The target was the AP2-like integrase N-terminal domain-containing protein of Pseudoflavonifractor sp. An85, or possibly one domain of it.

Target sequence: MAVMDGEGSVTWITVEYDIGNREWEARCEGRAFRYPLDRCASESTAARKALRERYHSEGLRVKVDRLESHKHHGRDLWDFKARFHVR

Starting nanobody (VHH), numbered sequentially along its chain: QVQLQESGGGLVQAGDSLRLSCAASGRITSDDIMGWFRQAPGKEREFVAASGEYNYYADSVKGRFTISRNNAKNTVYLQMNSLKPEDTAVYYCVAIRFRYSLRPRGLVVIEYWGQGTQVTVSS

Structure prediction before any mutation:
Amino acid sequence: MAVMDGEGSVTWITVEYDIGNREWEARCEGRAFRYPLDRCASESTAARKALRERYHSEGLRVKVDRLESHKHHGRDLWDFKARFHVR
Amino acid sequence: QVQLQESGGGLVQAGDSLRLSCAASGRITSDDIMGWFRQAPGKEREFVAASGEYNYYADSVKGRFTISRNNAKNTVYLQMNSLKPEDTAVYYCVAIRFRYSLRPRGLVVIEYWGQGTQVTVSS
């Protein structure tokens, strides 16, 4: 869910490591994106890719201004709060 | 450095049970995931089970295999019940660590693999 404010938009991205498939799964604004380890080395990279890809599918380019992560206790799951703007 | 040593493989008949063990040496902690993959002849390596905060299983083994872990010994176990010929494979122990990195920024996955142990299930 993206929220517009006076300095850009805010959204959340959830990233999970899929042990069985050895992939990151990132969910952004109702869509999921998967990134194998050889194409995406870290959880925060997966979050950035998912945000960009989510908007690119609608013909929009985004600049990620800030990405803040919060790991869920005891899980291979991360929430990211992203501040971004469309360019 | 992490070294993984599997044991407990062997030849059994369909319906039998077998217990695999994998001991980790080095700097593995309770925060690291330990688990099992397997590779049958002519097939790609596939996930079997992993023990982290929660236990994860491939669909093909749910209800028959149980993963457990002794953190004090840095050892993971795979109890394999109701074995079938299609379970025949080399079973590889894996340890998975998320390590903070600056380049790329974030937590990267580091995998350590054992040498494998053969499990053969005859009909």

The site included the target's strand residues Y17, R22, W24 and W78, loop residues I19, L37, A41, S42 and G74 to D76, and helix residues E43 to T45. All structures and outcomes here were predicted by a model, and none came from experiment.

## Variant 1

F98->L, R105->P and V108->L altered the nanobody's CDR3. F98 had nestled against target Y17, W24, D76 and W78, R105 had made backbone hydrogen bonds to target S42 and S44, and V108 had touched target A41 and S42. The model suggested that the substitutions severely hindered recognition, and the start remained the running best. No reliable pose emerged. Leucine lacks an aromatic ring and proline a backbone NH, so either loss could have mattered.

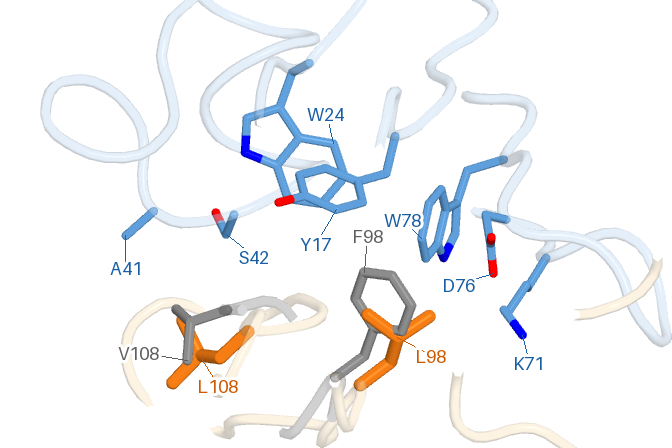
F98->L and V108->L near target Y17, W24, A41, S42 and W78, with old side chains gray, new ones orange and target residues blue. In every panel, a dashed line is a polar contact in that particular model; a bond that most other predictions lack is treated as absent in the text.

## Variant 2

L102->E, P104->E and V109->P also lay in CDR3. L102 had no lasting partner, P104 had grazed target A41, S42 and T45, and V109 had rested on target Y17, W24 and L37. The combination was a predicted improvement and became the running best. E102 remained free, E104 leaned on A41 and gained a backbone hydrogen bond to S42, and P109 kept valine's partners. The new bond or a proline-stiffened loop may have helped, although binder R105 lost its own bond to S42.

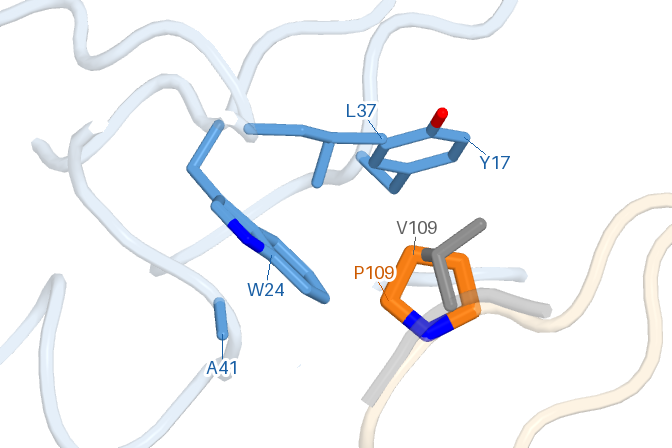
V109->P beside target Y17, W24, L37 and A41.

## Variant 3

V94->P replaced a residue that brushed target I19. L107->M replaced one that lay against target E43 and W78 and formed backbone hydrogen bonds with E43. Next to the running best, this variant was predicted to bind worse. Both new residues kept the old contacts, while binder A50 lost target I19. The contacts explained little, though proline may have strained the base of CDR3.

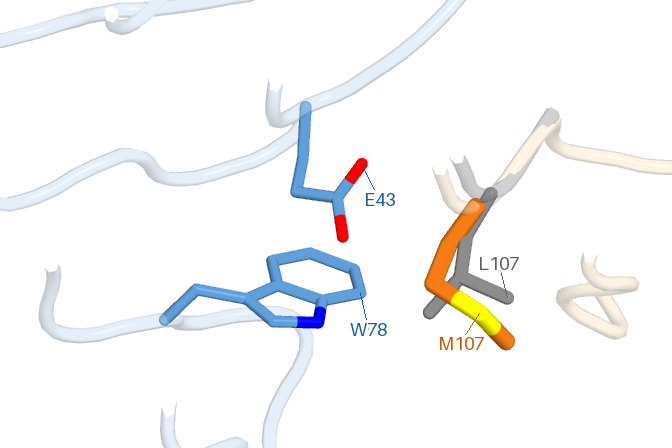
L107->M beside target E43 and W78.

## Variant 4

E104->M, L107->R and P109->K changed the residues facing target A41/S42, E43/W78 and Y17/W24/L37, respectively. Incorporating them was expected to reduce affinity sharply. The model could not place the nanobody with confidence, perhaps because long, charged side chains suited the largely nonpolar surfaces at W78 and W24 poorly.

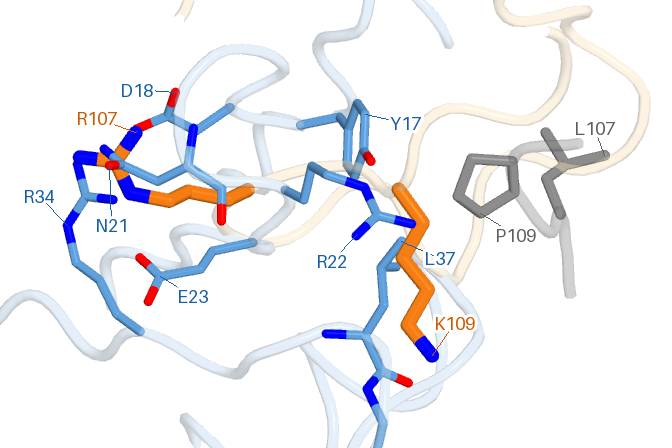
L107->R and P109->K, laid onto the earlier pose, with target Y17, R22 and L37.

## Variant 5

D31->G removed a CDR1 salt bridge to target K71. R105->H replaced a residue bonded through backbone to target S44 but near the like-charged target R48, and G106->V one that skimmed target S42 to S44. The verdict was much weaker predicted binding, with no dependable pose. Branched valine may have crowded the helix or prevented a turn that glycine allowed.

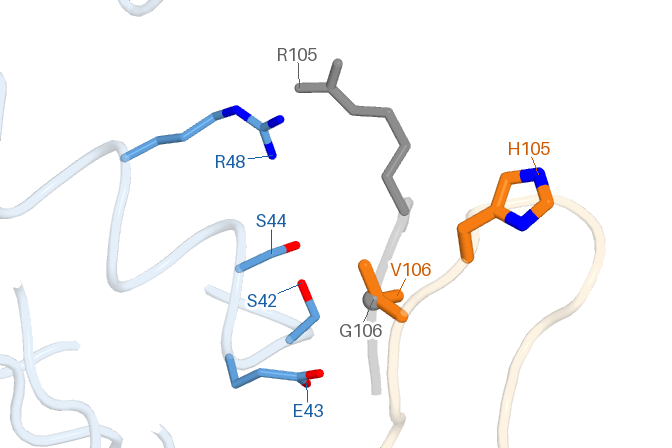
R105->H and G106->V near target S42, E43, S44 and R48.

## Variant 6

I96->N and F98->N put amides where isoleucine had covered target I19 and phenylalanine had met target Y17, W24, D76 and W78. With these substitutions, the modelled association deteriorated greatly, and the pose was uncertain. Small polar groups probably made poor partners for this mostly hydrophobic surface.

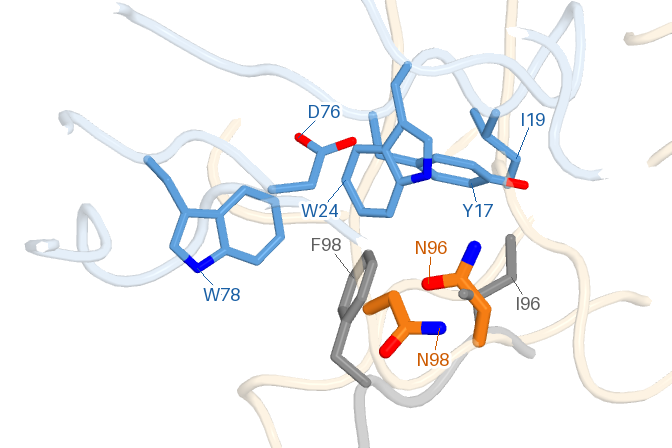
I96->N and F98->N, laid onto the earlier pose, with target Y17, I19, W24 and W78.

## Variant 7

G52->Y enlarged a CDR2 residue that scarcely reached target G74, while F98->I removed the ring from the target's aromatic cluster of Y17, W24 and W78. The model suggested that the pair strongly hindered recognition. Y52 reached target R75 and D76, but I98 lost W24 and binder E104 lost its bond to target S42. Isoleucine apparently filled the cluster incompletely, and the added tyrosine may also have disturbed the fit.

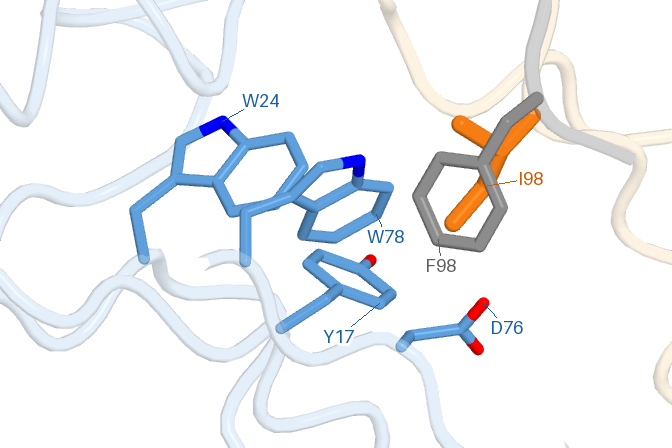
F98->I among target Y17, W24, D76 and W78.

## Variant 8

E53->F replaced a CDR2 residue resting on target R75, F98->V shrank the ring in the aromatic cluster, and L107->G deleted the side chain against target E43 and W78. Together they were a major predicted setback. F53 touched target H72, G74 and L77 and made a backbone hydrogen bond to target D76. However, V98 retained only W78, and G107 only its hydrogen bonds to E43. The CDR2 gains seemingly could not offset the lost CDR3 packing.

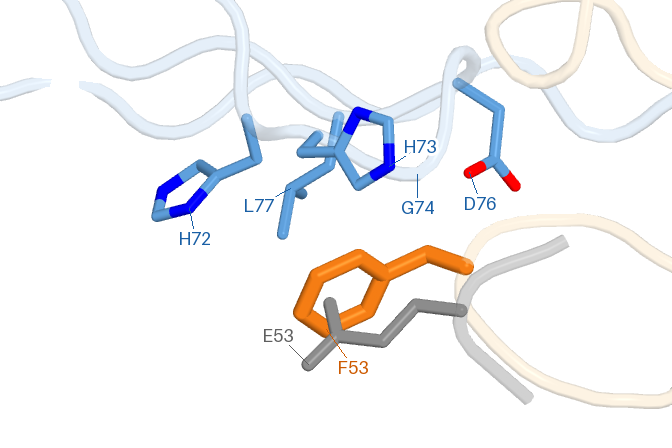
E53->F near target H72, G74, D76 and L77, with the old binder laid onto the new pose.

## Variant 9

D31->S removed the salt bridge to target K71, A50->R replaced a small neighbor of target I19, and F98->Y added a hydroxyl to the ring in the aromatic cluster. This variant was predicted to bind about as well as the running best, which stayed unchanged. The pose shifted, and S31 had no steady partner. R50 lay along target R75, hydrogen-bonded to the backbone of target G74 and formed a salt bridge with target D76. Y98 hydrogen-bonded to D76 and kept W78, but left Y17 and W24. The new polar contacts may have balanced the losses.

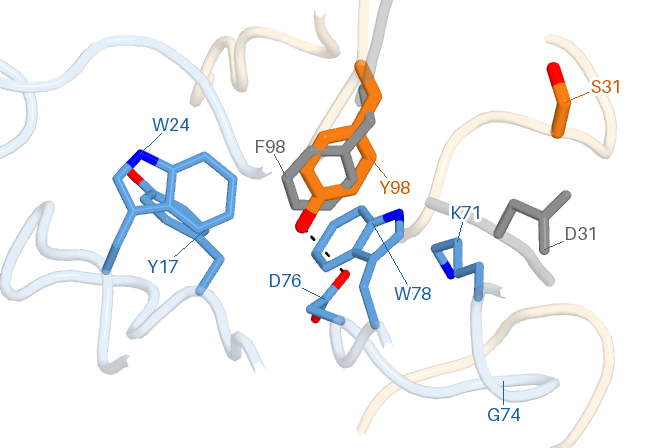
F98->Y and D31->S near target Y17, W24, K71, D76 and W78.

## Variant 10

F98->L took the ring from the aromatic cluster, E104->V changed the neighbor of target A41 and S42, and L107->F added a ring by target E43 and W78. Incorporating them was expected to lower affinity greatly, and no trustworthy pose was found. Because F98->L had already accompanied a steep decline, the result said little about phenylalanine at 107.

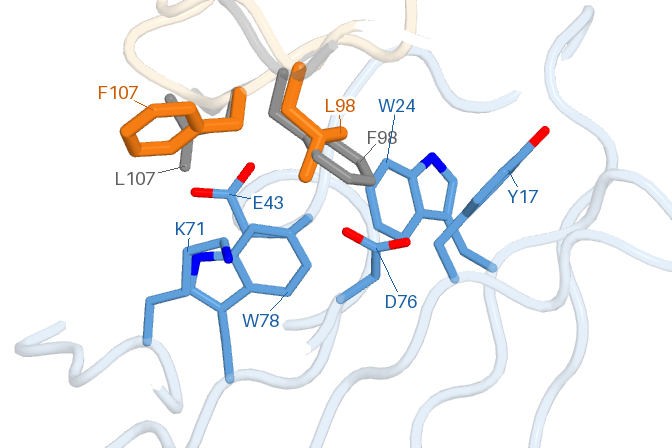
F98->L and L107->F near target Y17, W24, E43 and W78.

## Variant 11

S30->D changed a CDR1 residue at the fringe of target G74. F98->L and L107->Q replaced the side chains sharing target W78. The outcome was far poorer predicted binding, without a settled pose. Weakened hydrophobic packing around W78 was a plausible cause.

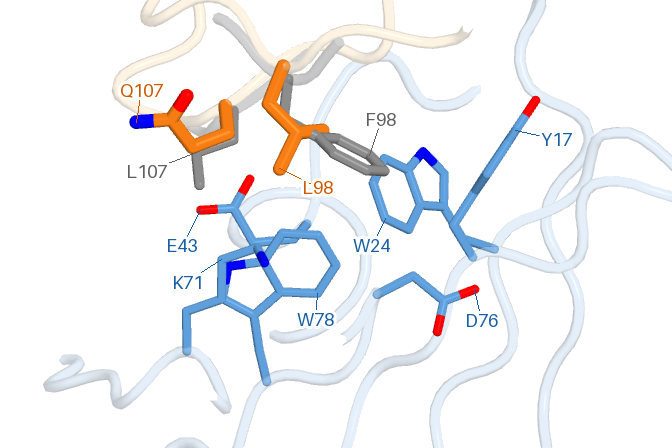
F98->L and L107->Q near target W24, E43, D76 and W78.

## Variant 12

G106->S altered the glycine skimming target S42 to S44, and V108->P the valine on target A41. With this pair, the modelled association deteriorated markedly, and placement was unreliable. Both substitutions restrict the backbone, and may have distorted the segment bonded to target E43.

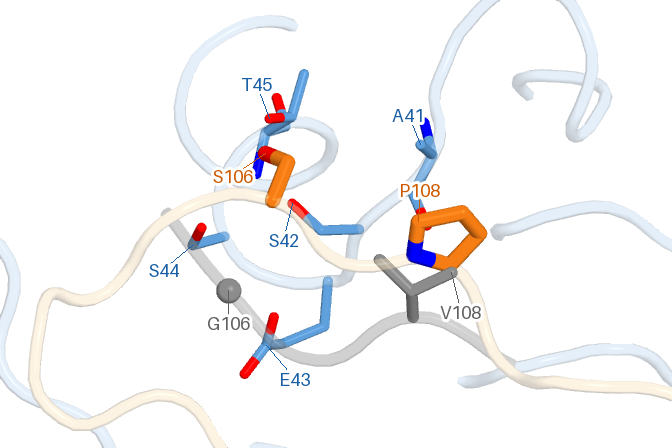
G106->S and V108->P, laid onto the earlier pose, with target A41 to T45.

## Variant 13

E104->S and L107->S shortened the residues against target A41/S42 and E43/W78. The model suggested that they badly hindered recognition. S104 kept the bond to S42 but lost A41. S107 still touched W78 and retained some hydrogen bonding to E43, but lost both its packing and its backbone-to-backbone bond there. Serine probably offered too little bulk to seat the loop.

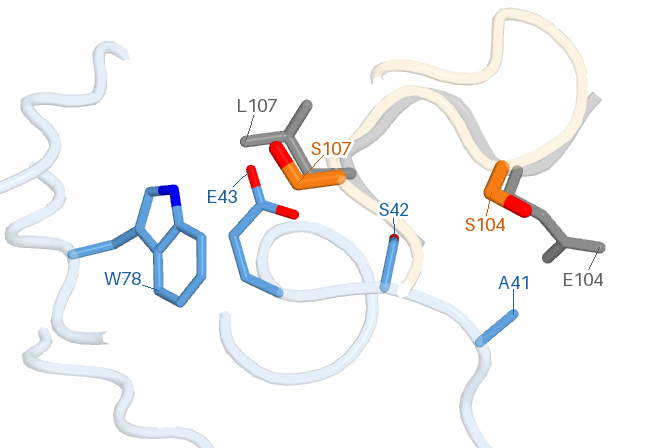
E104->S and L107->S near target A41, S42, E43 and W78.

## Variant 14

I33->T in CDR1, I96->M and F98->L changed residues touching target D76, I19 and the aromatic cluster, respectively. The set was a large predicted setback and yielded no credible pose. The recurring loss of the ring at 98 was the likeliest cause, though it was not isolated.

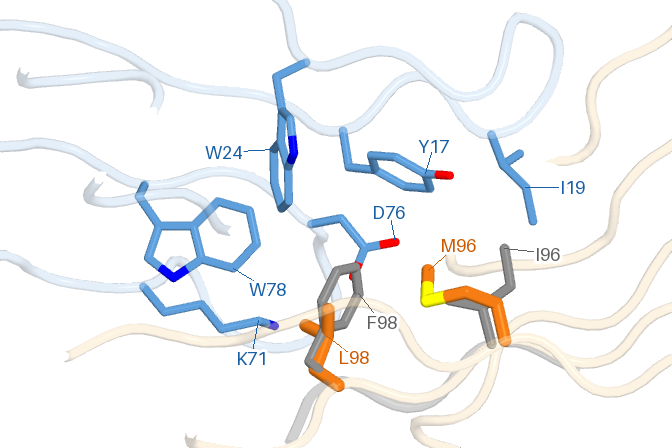
I96->M and F98->L near target Y17, I19, W24 and W78.

## Variant 15

Y56->S removed a CDR2 ring in slight contact with target E16, and F98->S the ring in the aromatic cluster. Next to the running best, this variant was predicted to bind far worse, with no well-defined pose. Serine presumably left the cluster largely uncovered.

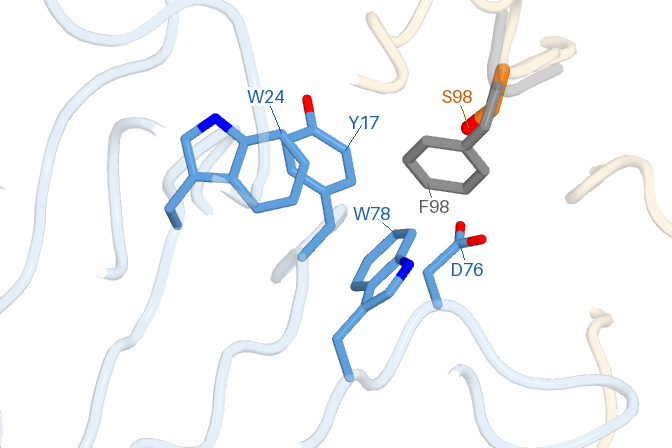
F98->S among target Y17, W24, D76 and W78.

## Variant 16

Y57->I changed a CDR2 residue with no persistent target contact, and L107->Y replaced the leucine against target E43 and W78. Incorporating them was expected to boost affinity, and the variant became the running best. I57 made no steady contact either, while Y107 preserved the packing and hydrogen bonds. Its broader ring may have covered W78 better, but the unchanged contacts left the gain unexplained, and I57 could have acted indirectly.

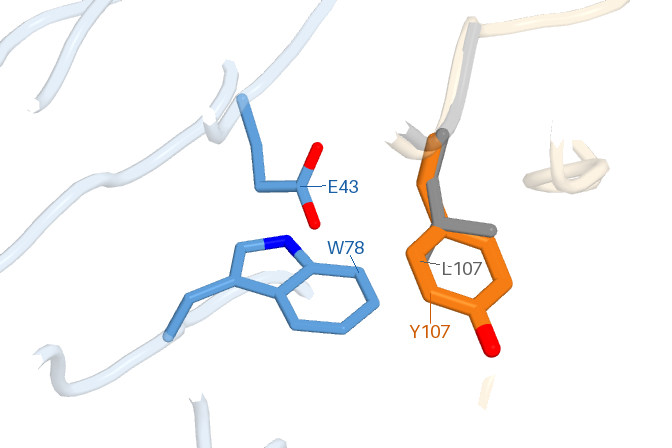
L107->Y beside target E43 and W78.

## What the target favored

The best design overall was variant 16, carrying Y57->I, L102->E, P104->E, L107->Y and V109->P. It was predicted to bind far better than the start, with moderate confidence in its interface.

Final sequence: QVQLQESGGGLVQAGDSLRLSCAASGRITSDDIMGWFRQAPGKEREFVAASGEYNYIADSVKGRFTISRNNAKNTVYLQMNSLKPEDTAVYYCVAIRFRYSERERGYVPIEYWGQGTQVTVSS

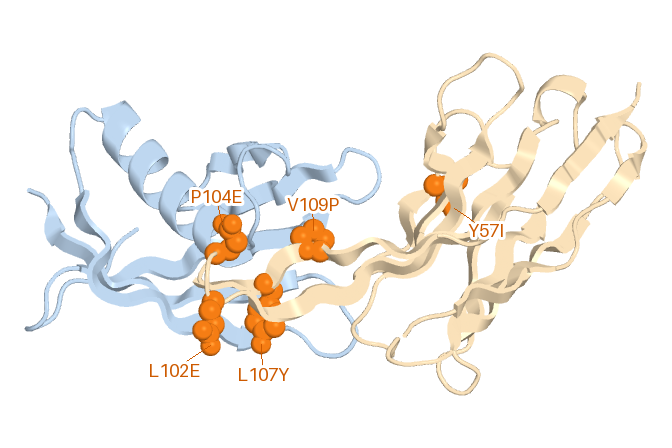
The final complex, with the target pale blue, the binder pale orange and side chains that differ from the start as orange spheres.

The predictions favored an interface carried by CDR3. Binder position 98 appeared to need an aromatic ring, with phenylalanine spanning target Y17, W24 and W78 and tyrosine tolerated in a shifted pose. Position 107 suited a large side chain, tyrosine or leucine, against target W78, with its backbone bonded to target E43. Proline or valine at 109 covered target Y17, W24 and L37, and isoleucine at 96 covered target I19. Binder E104, R105 and E111 added polar links to target S42, S44 and R22.

The predictions disfavored nonaromatic residues at 98, small or polar nonaromatic ones at 107, and replacing binder G106 or V108. Since substitutions always came in groups, each of these preferences remained an inference.